User: What surface does this minibinder cover on its target, a response regulator receiver domain-containing protein from Cytophagales?

Target: MDSKAMTPTIMLVDDSSICNLIMRKGLSQLPISADIHDFTDPVYAFSQLTVLQPTLIFLDLNMPELDGWGFLERMRETDQHHRVIILTSSTSAIDRARCNEFSNILSYQTKPVTRSFLDSLPQFLQPRP

Starting binder: MSFMELFELLRKDAERFRGDIPVLARWYAEELGAEREAAREVRAIEKTEDIGEFLRRARALFEWLDEKARERQ

This is the structural model for those sequences.
């Protein structure tokens, strides 16, 4: 089976279209091929989980109508365990500690993203047989 | 979208995007083959504490990026 034909799907969920653009540009710096879907509406993004079956979700915490913690709770309530990286401006120790409530959070990253973090991403995007 | 159009969006919420502005400039300069040309100004922008001066220098750099992009046409 040719793993190169299995393109990972990434969801970017952030109510700021500029933040999504920045992350897309950061991803474009890497020698990876991924199917990237941007969302500024977290409720709509949530509805797309079953259709897209993302390999990885970049999720902001502070969003109107459905914040990142609410998004994660809905995922848990609906038994959806897609891998999530929190990408947020929050430096709160309380927010960091809340990551322990969710087994599918891989990392908590503050904005702006670093090149070091971006370079680590291919390990999370490898398809699984 | 031009680099000047992108800068204007970032400037509207400069407090939020201040850290991103020089990073983006470096990434786009690298993509255009102009990273060495931009490096000194990117570092100067990163060290600028005054927000007015920061934005003035950043605007000029993004304008320069547009000029570099046109040269590759």
């Amino acid at each position: 089976m040719d793993s190169k034909a299995m393109t990972p799907t990434i969801m970017l969920v952030d109510d700021s279209s500029i933040c999504n653009l920045i992350m897309r540009k950061g991803l474009s710096q890497l020698p990876i091929s991924a199917d990237i879907h941007d969302f500024t509406d977290p409720v709509y993004a949530f509805s797309q989980l079953t259709v897209l079956q993302p390999t990885l979700i970049f999720l902001d915490l502070n969003m109107p109508e459905l914040d990142g913690w609410g998004f994660l709770e809905r995922m848990r309530e609906t038994d959806q365990h897609h891998r999530v990286i929190i990408l947020t401006s929050s430096t709160s120790a309380i927010d960091r500690a809340r990551c322990n409530e969710f087994s599918n959070i891989l990392s908590y990253q503050t904005k702006p993203v670093t090149r070091s973090f971006l370079d680590s991403l291919p390990q999370f995007l490898q398809p699984r047989p | 979208m031009s680099f000047m159009e992108l800068f204007e969006l970032l400037r509207k919420d400069a407090e939020r995007f201040r850290g991103d502005i020089p990073v983006l400039a470096r990434w786009y300069a690298e993509e255009l083959g102009a990273e060495r040309e931009a490096a000194r100004e990117v570092r100067a922008i990163e060290k600028t504490e005054d927000i007015g001066e920061f934005l003035r220098r950043a605007r000029a750099l993004f304008e320069w990026l547009d000029e570099k992009a046109r040269e590759r046409q």

Model: It covers a largely hydrophobic patch formed by the target's helical I18, L21 and I22, with K25 and Q29 farther along and loop residue V113 alongside. All structures and outcomes are computed rather than measured, with each mutation's effect inferred from how a prediction model rates the interface. The baseline is the best design so far.

User: What does F17→Y/L61→F do?

Model: It ranks far worse than the start. Binder F17, in helix 2, rests on target I18, C19 and I22, while binder L61, in helix 4, has no consistent contact. The mutant cannot be placed reliably, leaving the cause unclear.

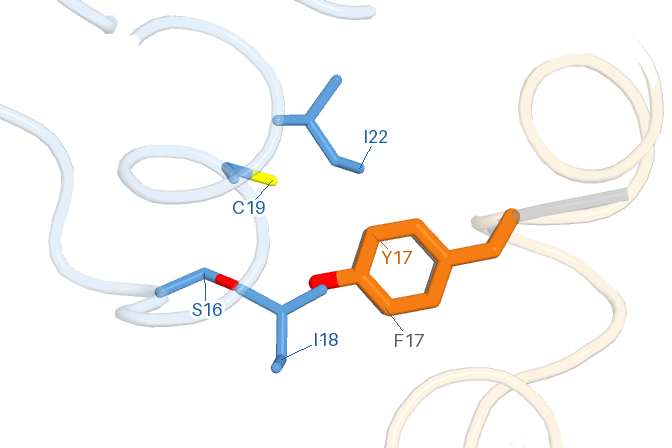
F17→Y overlaid on the earlier pose near target S16, I18, C19 and I22, with the old side chain gray, the new orange and target residues blue. The close-ups each come from a single predicted structure, whose polar contacts are dashed; a bond that most other predictions lack is treated as absent in the text.

User: And L10→A/F17→Y?

Model: This pair ranks better and becomes the baseline. Binder Y17 keeps target I18 and trades C19 and I22 for a hydrogen bond to S16. In helix 1, A10 loses leucine's marginal contacts, while binder M1 and F3 now reach target K25, suggesting the binder settles differently. Tyrosine alone therefore cannot explain the previous loss.

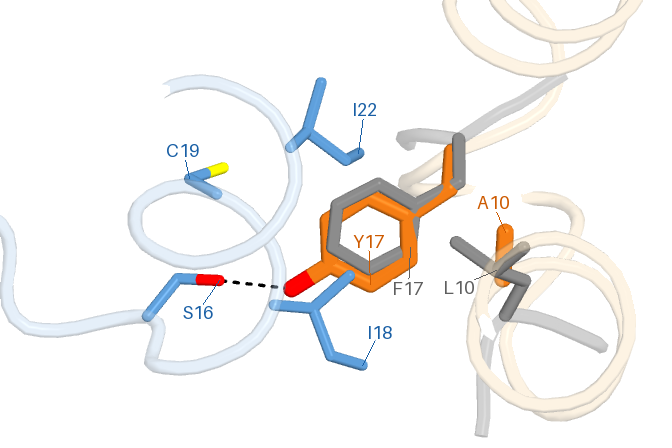
L10→A/F17→Y beside target S16, I18, C19 and I22.

User: How about F3→V/R16→E?

Model: Predicted affinity decreases sharply. Binder F3, in helix 1, lies against target K25, and R16, in helix 2, grazes target D15 and S16. No dependable pose emerges; valine may be too short, or glutamate may repel D15.

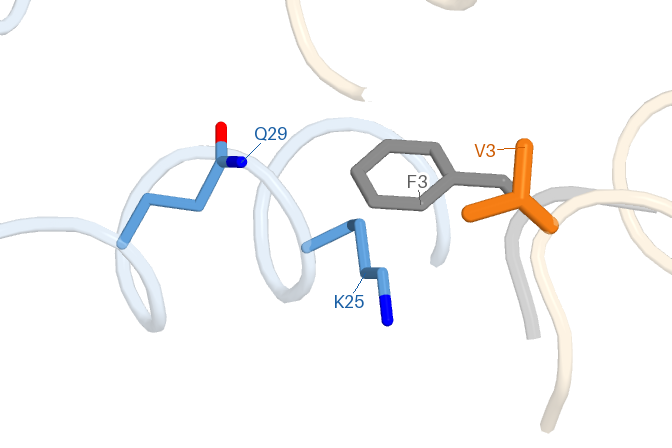
F3→V overlaid on the earlier pose near target K25 and Q29.

User: What about D20→E/E41→R?

Model: It outperforms the baseline in silico, and both mutations carry forward. In binder helix 2, the longer E20 retains target I22 and also reaches P112. That reach may help, though R41, without a lasting contact in helix 3, could contribute too.

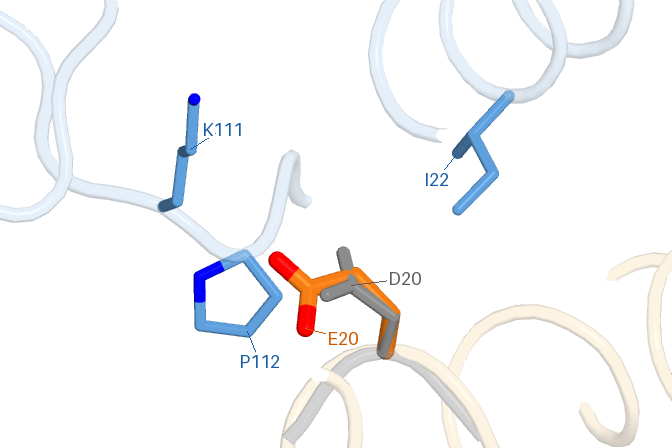
D20→E beside target I22, K111 and P112.

User: And L9→R/F62→M?

Model: The ranking is essentially unchanged, so the baseline stays. In binder helix 1, R9 keeps leucine's contact with target I18 and adds L21, plausibly through its hydrocarbon stem. Position 62, in helix 4, makes no regular contact either way.

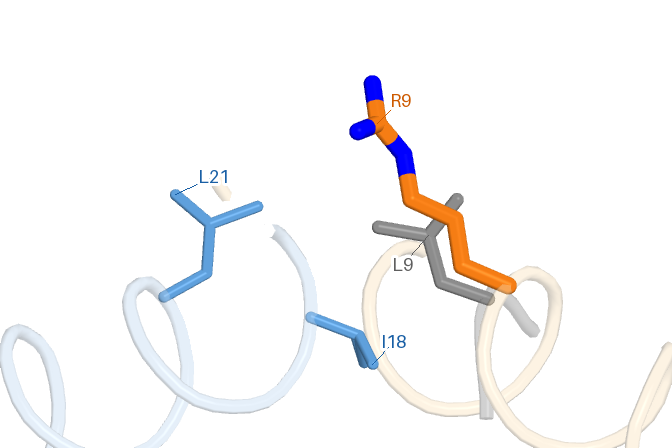
L9→R beside target I18 and L21.

User: How does F3→W/L6→I fare?

Model: It underperforms badly in silico. Binder W3 keeps target K25 and adds Q29, but I6, also in helix 1, retains K25 while losing L21. Isoleucine's earlier branching may fit poorly, or tryptophan may be too bulky.

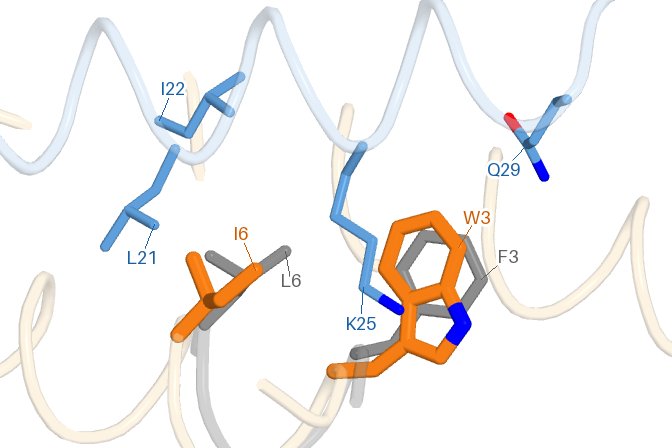
F3→W/L6→I beside target L21, I22, K25 and Q29.

User: What happens with F3→Q/W27→S?

Model: It is computed to be highly unfavorable, with no reliable placement. Binder W27, in helix 2, spans target I22, G26, V113 and L118 and has a backbone hydrogen bond with Q29. Serine probably cannot fill that space, though the ring against target K25 disappears too.

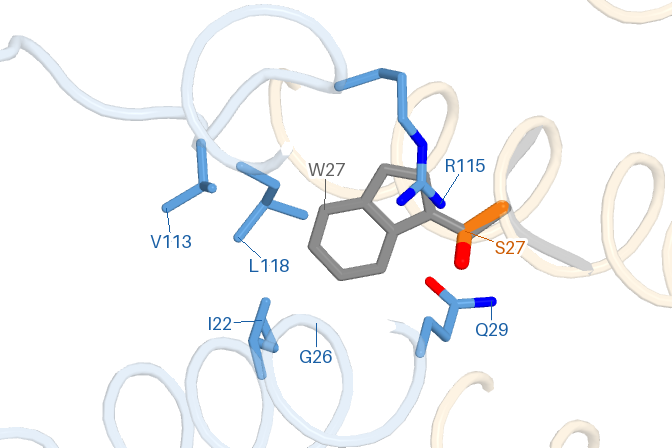
W27→S overlaid on the earlier pose near target I22, G26, V113 and L118.

User: And S2→P/E20→W?

Model: It ranks about level and is not kept. Binder loop position 2 only skims target K25 either way. Binder W20 adds target K111 and V113 to I22 and P112, so broader contact need not improve the ranking.

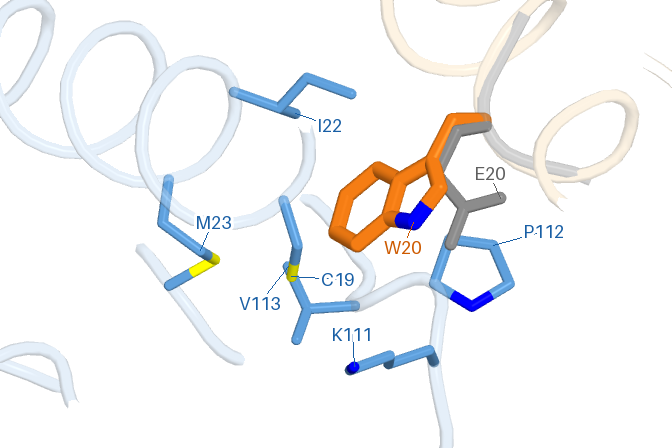
E20→W beside target I22, K111, P112 and V113.

User: What does Y17→I/E31→Y do?

Model: Predicted affinity falls steeply, and the pose becomes uncertain. Isoleucine cannot make binder Y17's hydrogen bond to target S16, while tyrosine adds bulk in helix 2, where E31 only brushes target Q29. Either could be responsible.

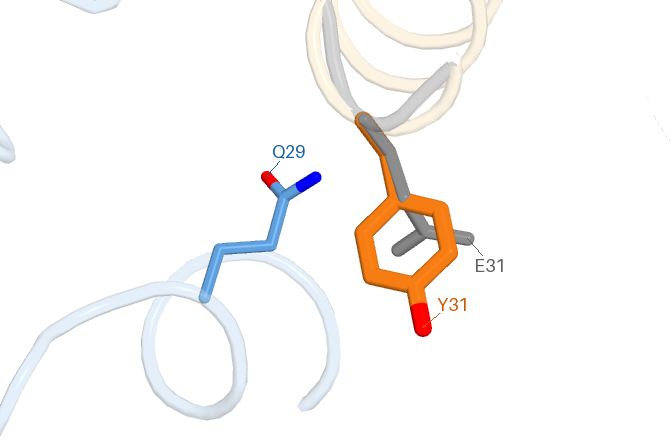
E31→Y overlaid on the earlier pose near target Q29.

User: How about Y17→F/R26→E?

Model: Predicted affinity increases, making this the baseline. Binder F17 gives up the bond to target S16 and regains C19 and I22 alongside I18. Hydrophobic packing may be worth more here, but its effect is inseparable from the charge reversal at binder position 26, which has no steady partner on the target.

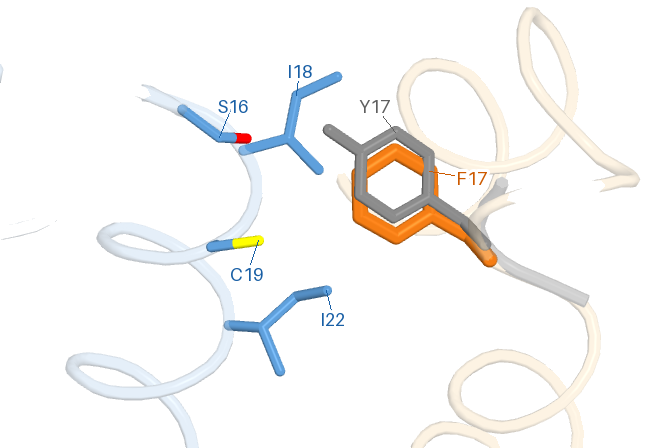
Y17→F beside target S16, I18, C19 and I22.

User: And F3→D/E31→S?

Model: The mutant ranks far worse. Binder D3 forms a salt bridge with target K25, yet the backbone hydrogen bonds from binder M1 and W27 to target K25 and Q29 vanish. Binder S31 also loses a faint touch on Q29. A ring along this lysine may serve better than an opposite charge.

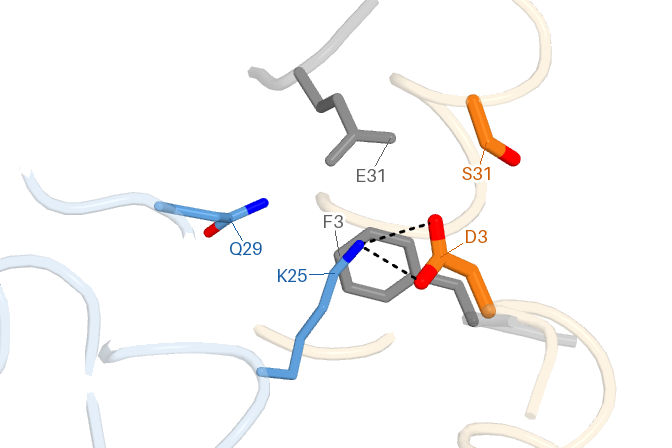
F3→D/E31→S beside target K25 and Q29.

User: What about F3→E/E31→F?

Model: This is computed to be strongly unfavorable, with no trustworthy pose. An acid again replaces the ring on target K25, although the new bulk near target Q29 may also matter.

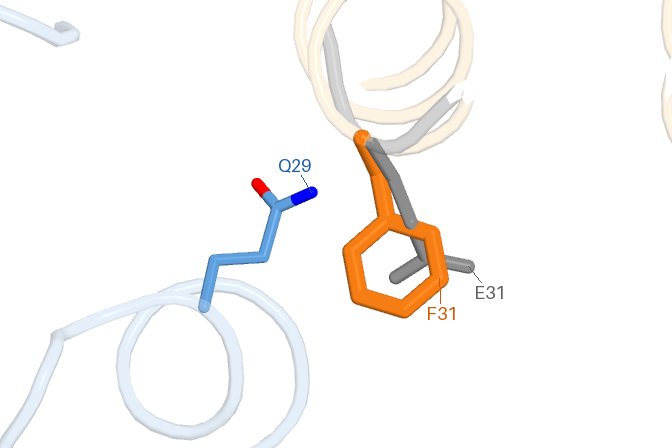
E31→F overlaid on the earlier pose near target Q29.

User: How does R16→V/W27→L fare?

Model: In silico, it underperforms by a wide margin. Binder V16 removes a positive charge near target K111 and touches I18. However, binder L27 loses target G26 and V113 while gaining K25, and binder F17 and V23 lose target I22 and P112, respectively. Leucine may be too small to seat helix 2.

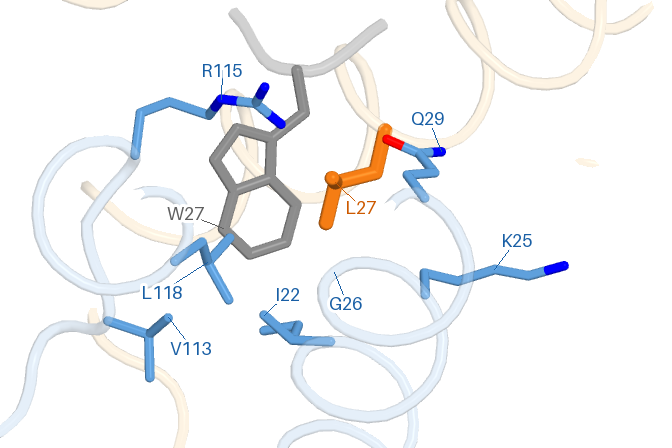
W27→L beside target I22, K25, G26, Q29, V113 and L118.

User: And L6→V/E20→L?

Model: It ranks much worse and has no dependable placement. Binder L6 normally meets target L21 and K25, and binder E20 meets I22 and P112. Since position 20 accepts tryptophan in another mutant, shortening L6 is the likelier cause, though unproven.

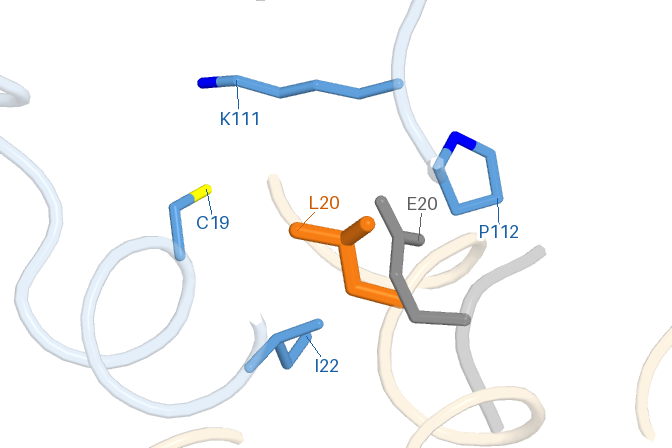
E20→L overlaid on the earlier pose near target I22 and P112.

User: What happens with F17→L/G19→V?

Model: Predicted affinity decreases greatly. Binder L17 keeps only target I18, while V19, in helix 2, presses on target P112, which glycine scarcely reaches. Binder R16 gains a salt bridge to target D15, but binder W27 loses target Q29. The missing ring or added bulk may shift the helix.

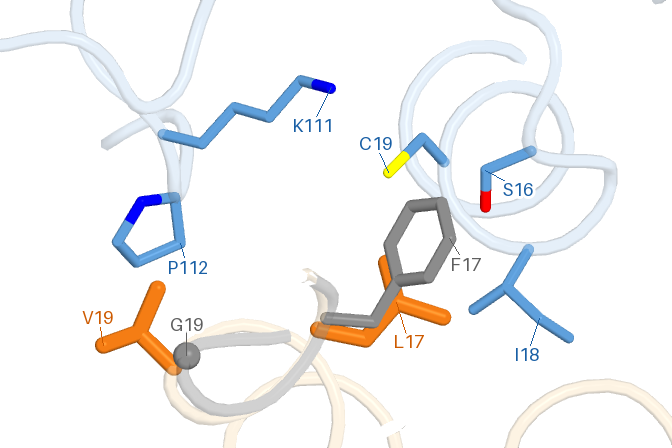
F17→L/G19→V near target I18, C19 and P112, with the old binder overlaid on the new pose.

User: How about E20→W/W27→H?

Model: The pair is computed to be very unfavorable, and its pose is unresolved. W20 is tolerated alongside S2→P, so suspicion falls on the smaller, more polar histidine facing target I22 and L118.

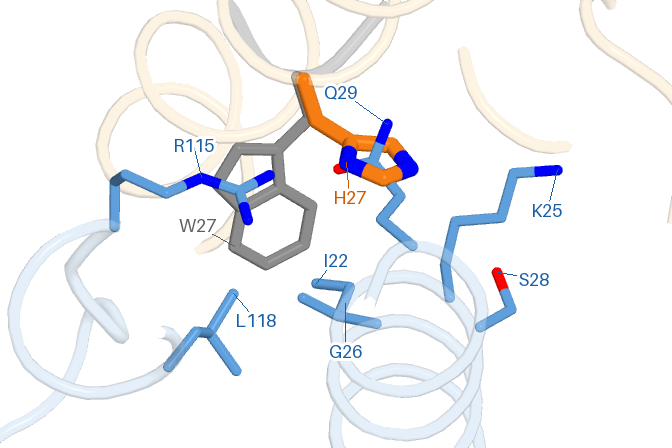
W27→H overlaid on the earlier pose near target I22, G26, Q29 and L118.

User: And L6→P/R16→K?

Model: It ranks far below the baseline, without a convincing pose. Proline removes the leucine against target L21 and K25 and may distort binder helix 1. Lysine preserves the charge near target K111 but cannot be assumed harmless.

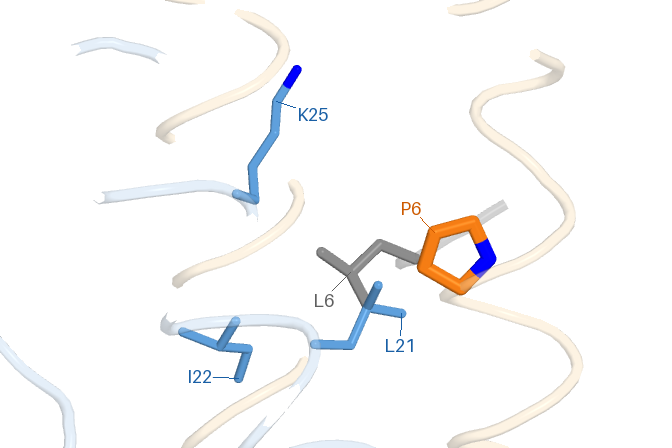
L6→P beside target L21, I22 and K25.

User: What does R16→K/E30→K do?

Model: It underperforms heavily in silico and cannot be positioned confidently. Binder E30, in helix 2, forms a salt bridge with target R115, so lysine there could turn attraction into repulsion. R16→K appears in the previous loss too and may share responsibility.

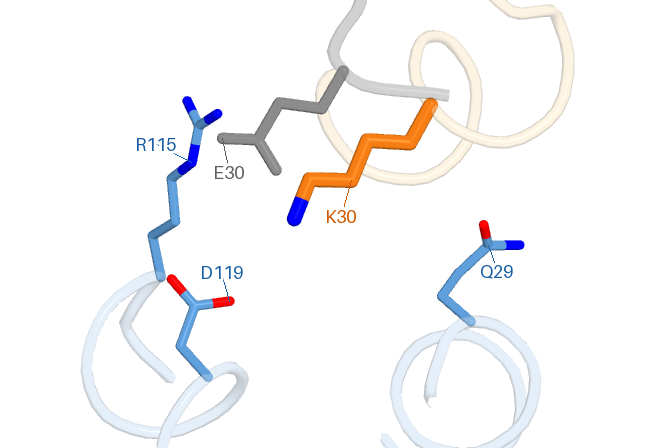
E30→K overlaid on the earlier pose near target Q29, R115 and D119.

User: Which design ranks best overall, and what does this target want?

Model: The best ranks far better than the start and carries L10→A/D20→E/R26→E/E41→R, with F17 restored: MSFMELFELARKDAERFRGEIPVLAEWYAEELGAEREAARRVRAIEKTEDIGEFLRRARALFEWLDEKARERQ

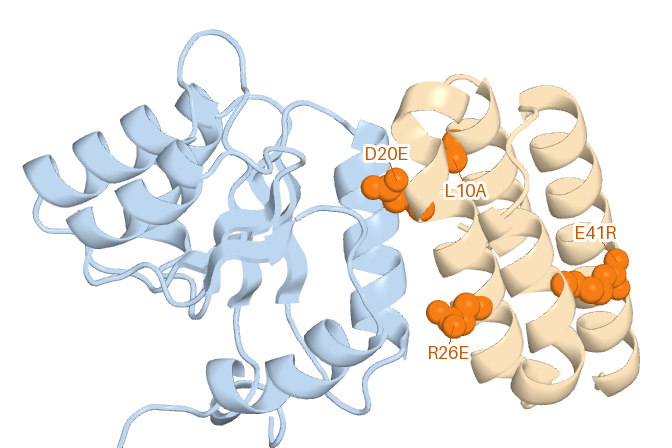
The final complex, with the target pale blue, the binder pale orange and side chains that differ from the start as orange spheres.

The predictions favor large aromatic side chains on binder helix 2: F17 over target I18, C19 and I22, and W27 across I22, G26, Q29, V113 and L118. Tyrosine can also serve at 17. Around them, binder E20, V23 and L24 cover target I22 and P112, and the acidic binder E30 pairs with target R115. On helix 1, they favor F3 against target K25 and L6 against L21 and K25. Binder positions 9 and 20 appear more tolerant.

Because the mutations come in pairs, individual effects remain inferences. Still, the predictions argue against shrinking binder W27, making position 17 aliphatic, replacing F3 or L6, or reversing E30's charge. Every mutant replacing binder R16 also ranks far worse, despite the like charge nearby, and new salt bridges do not rescue the mutants that give up an aromatic contact.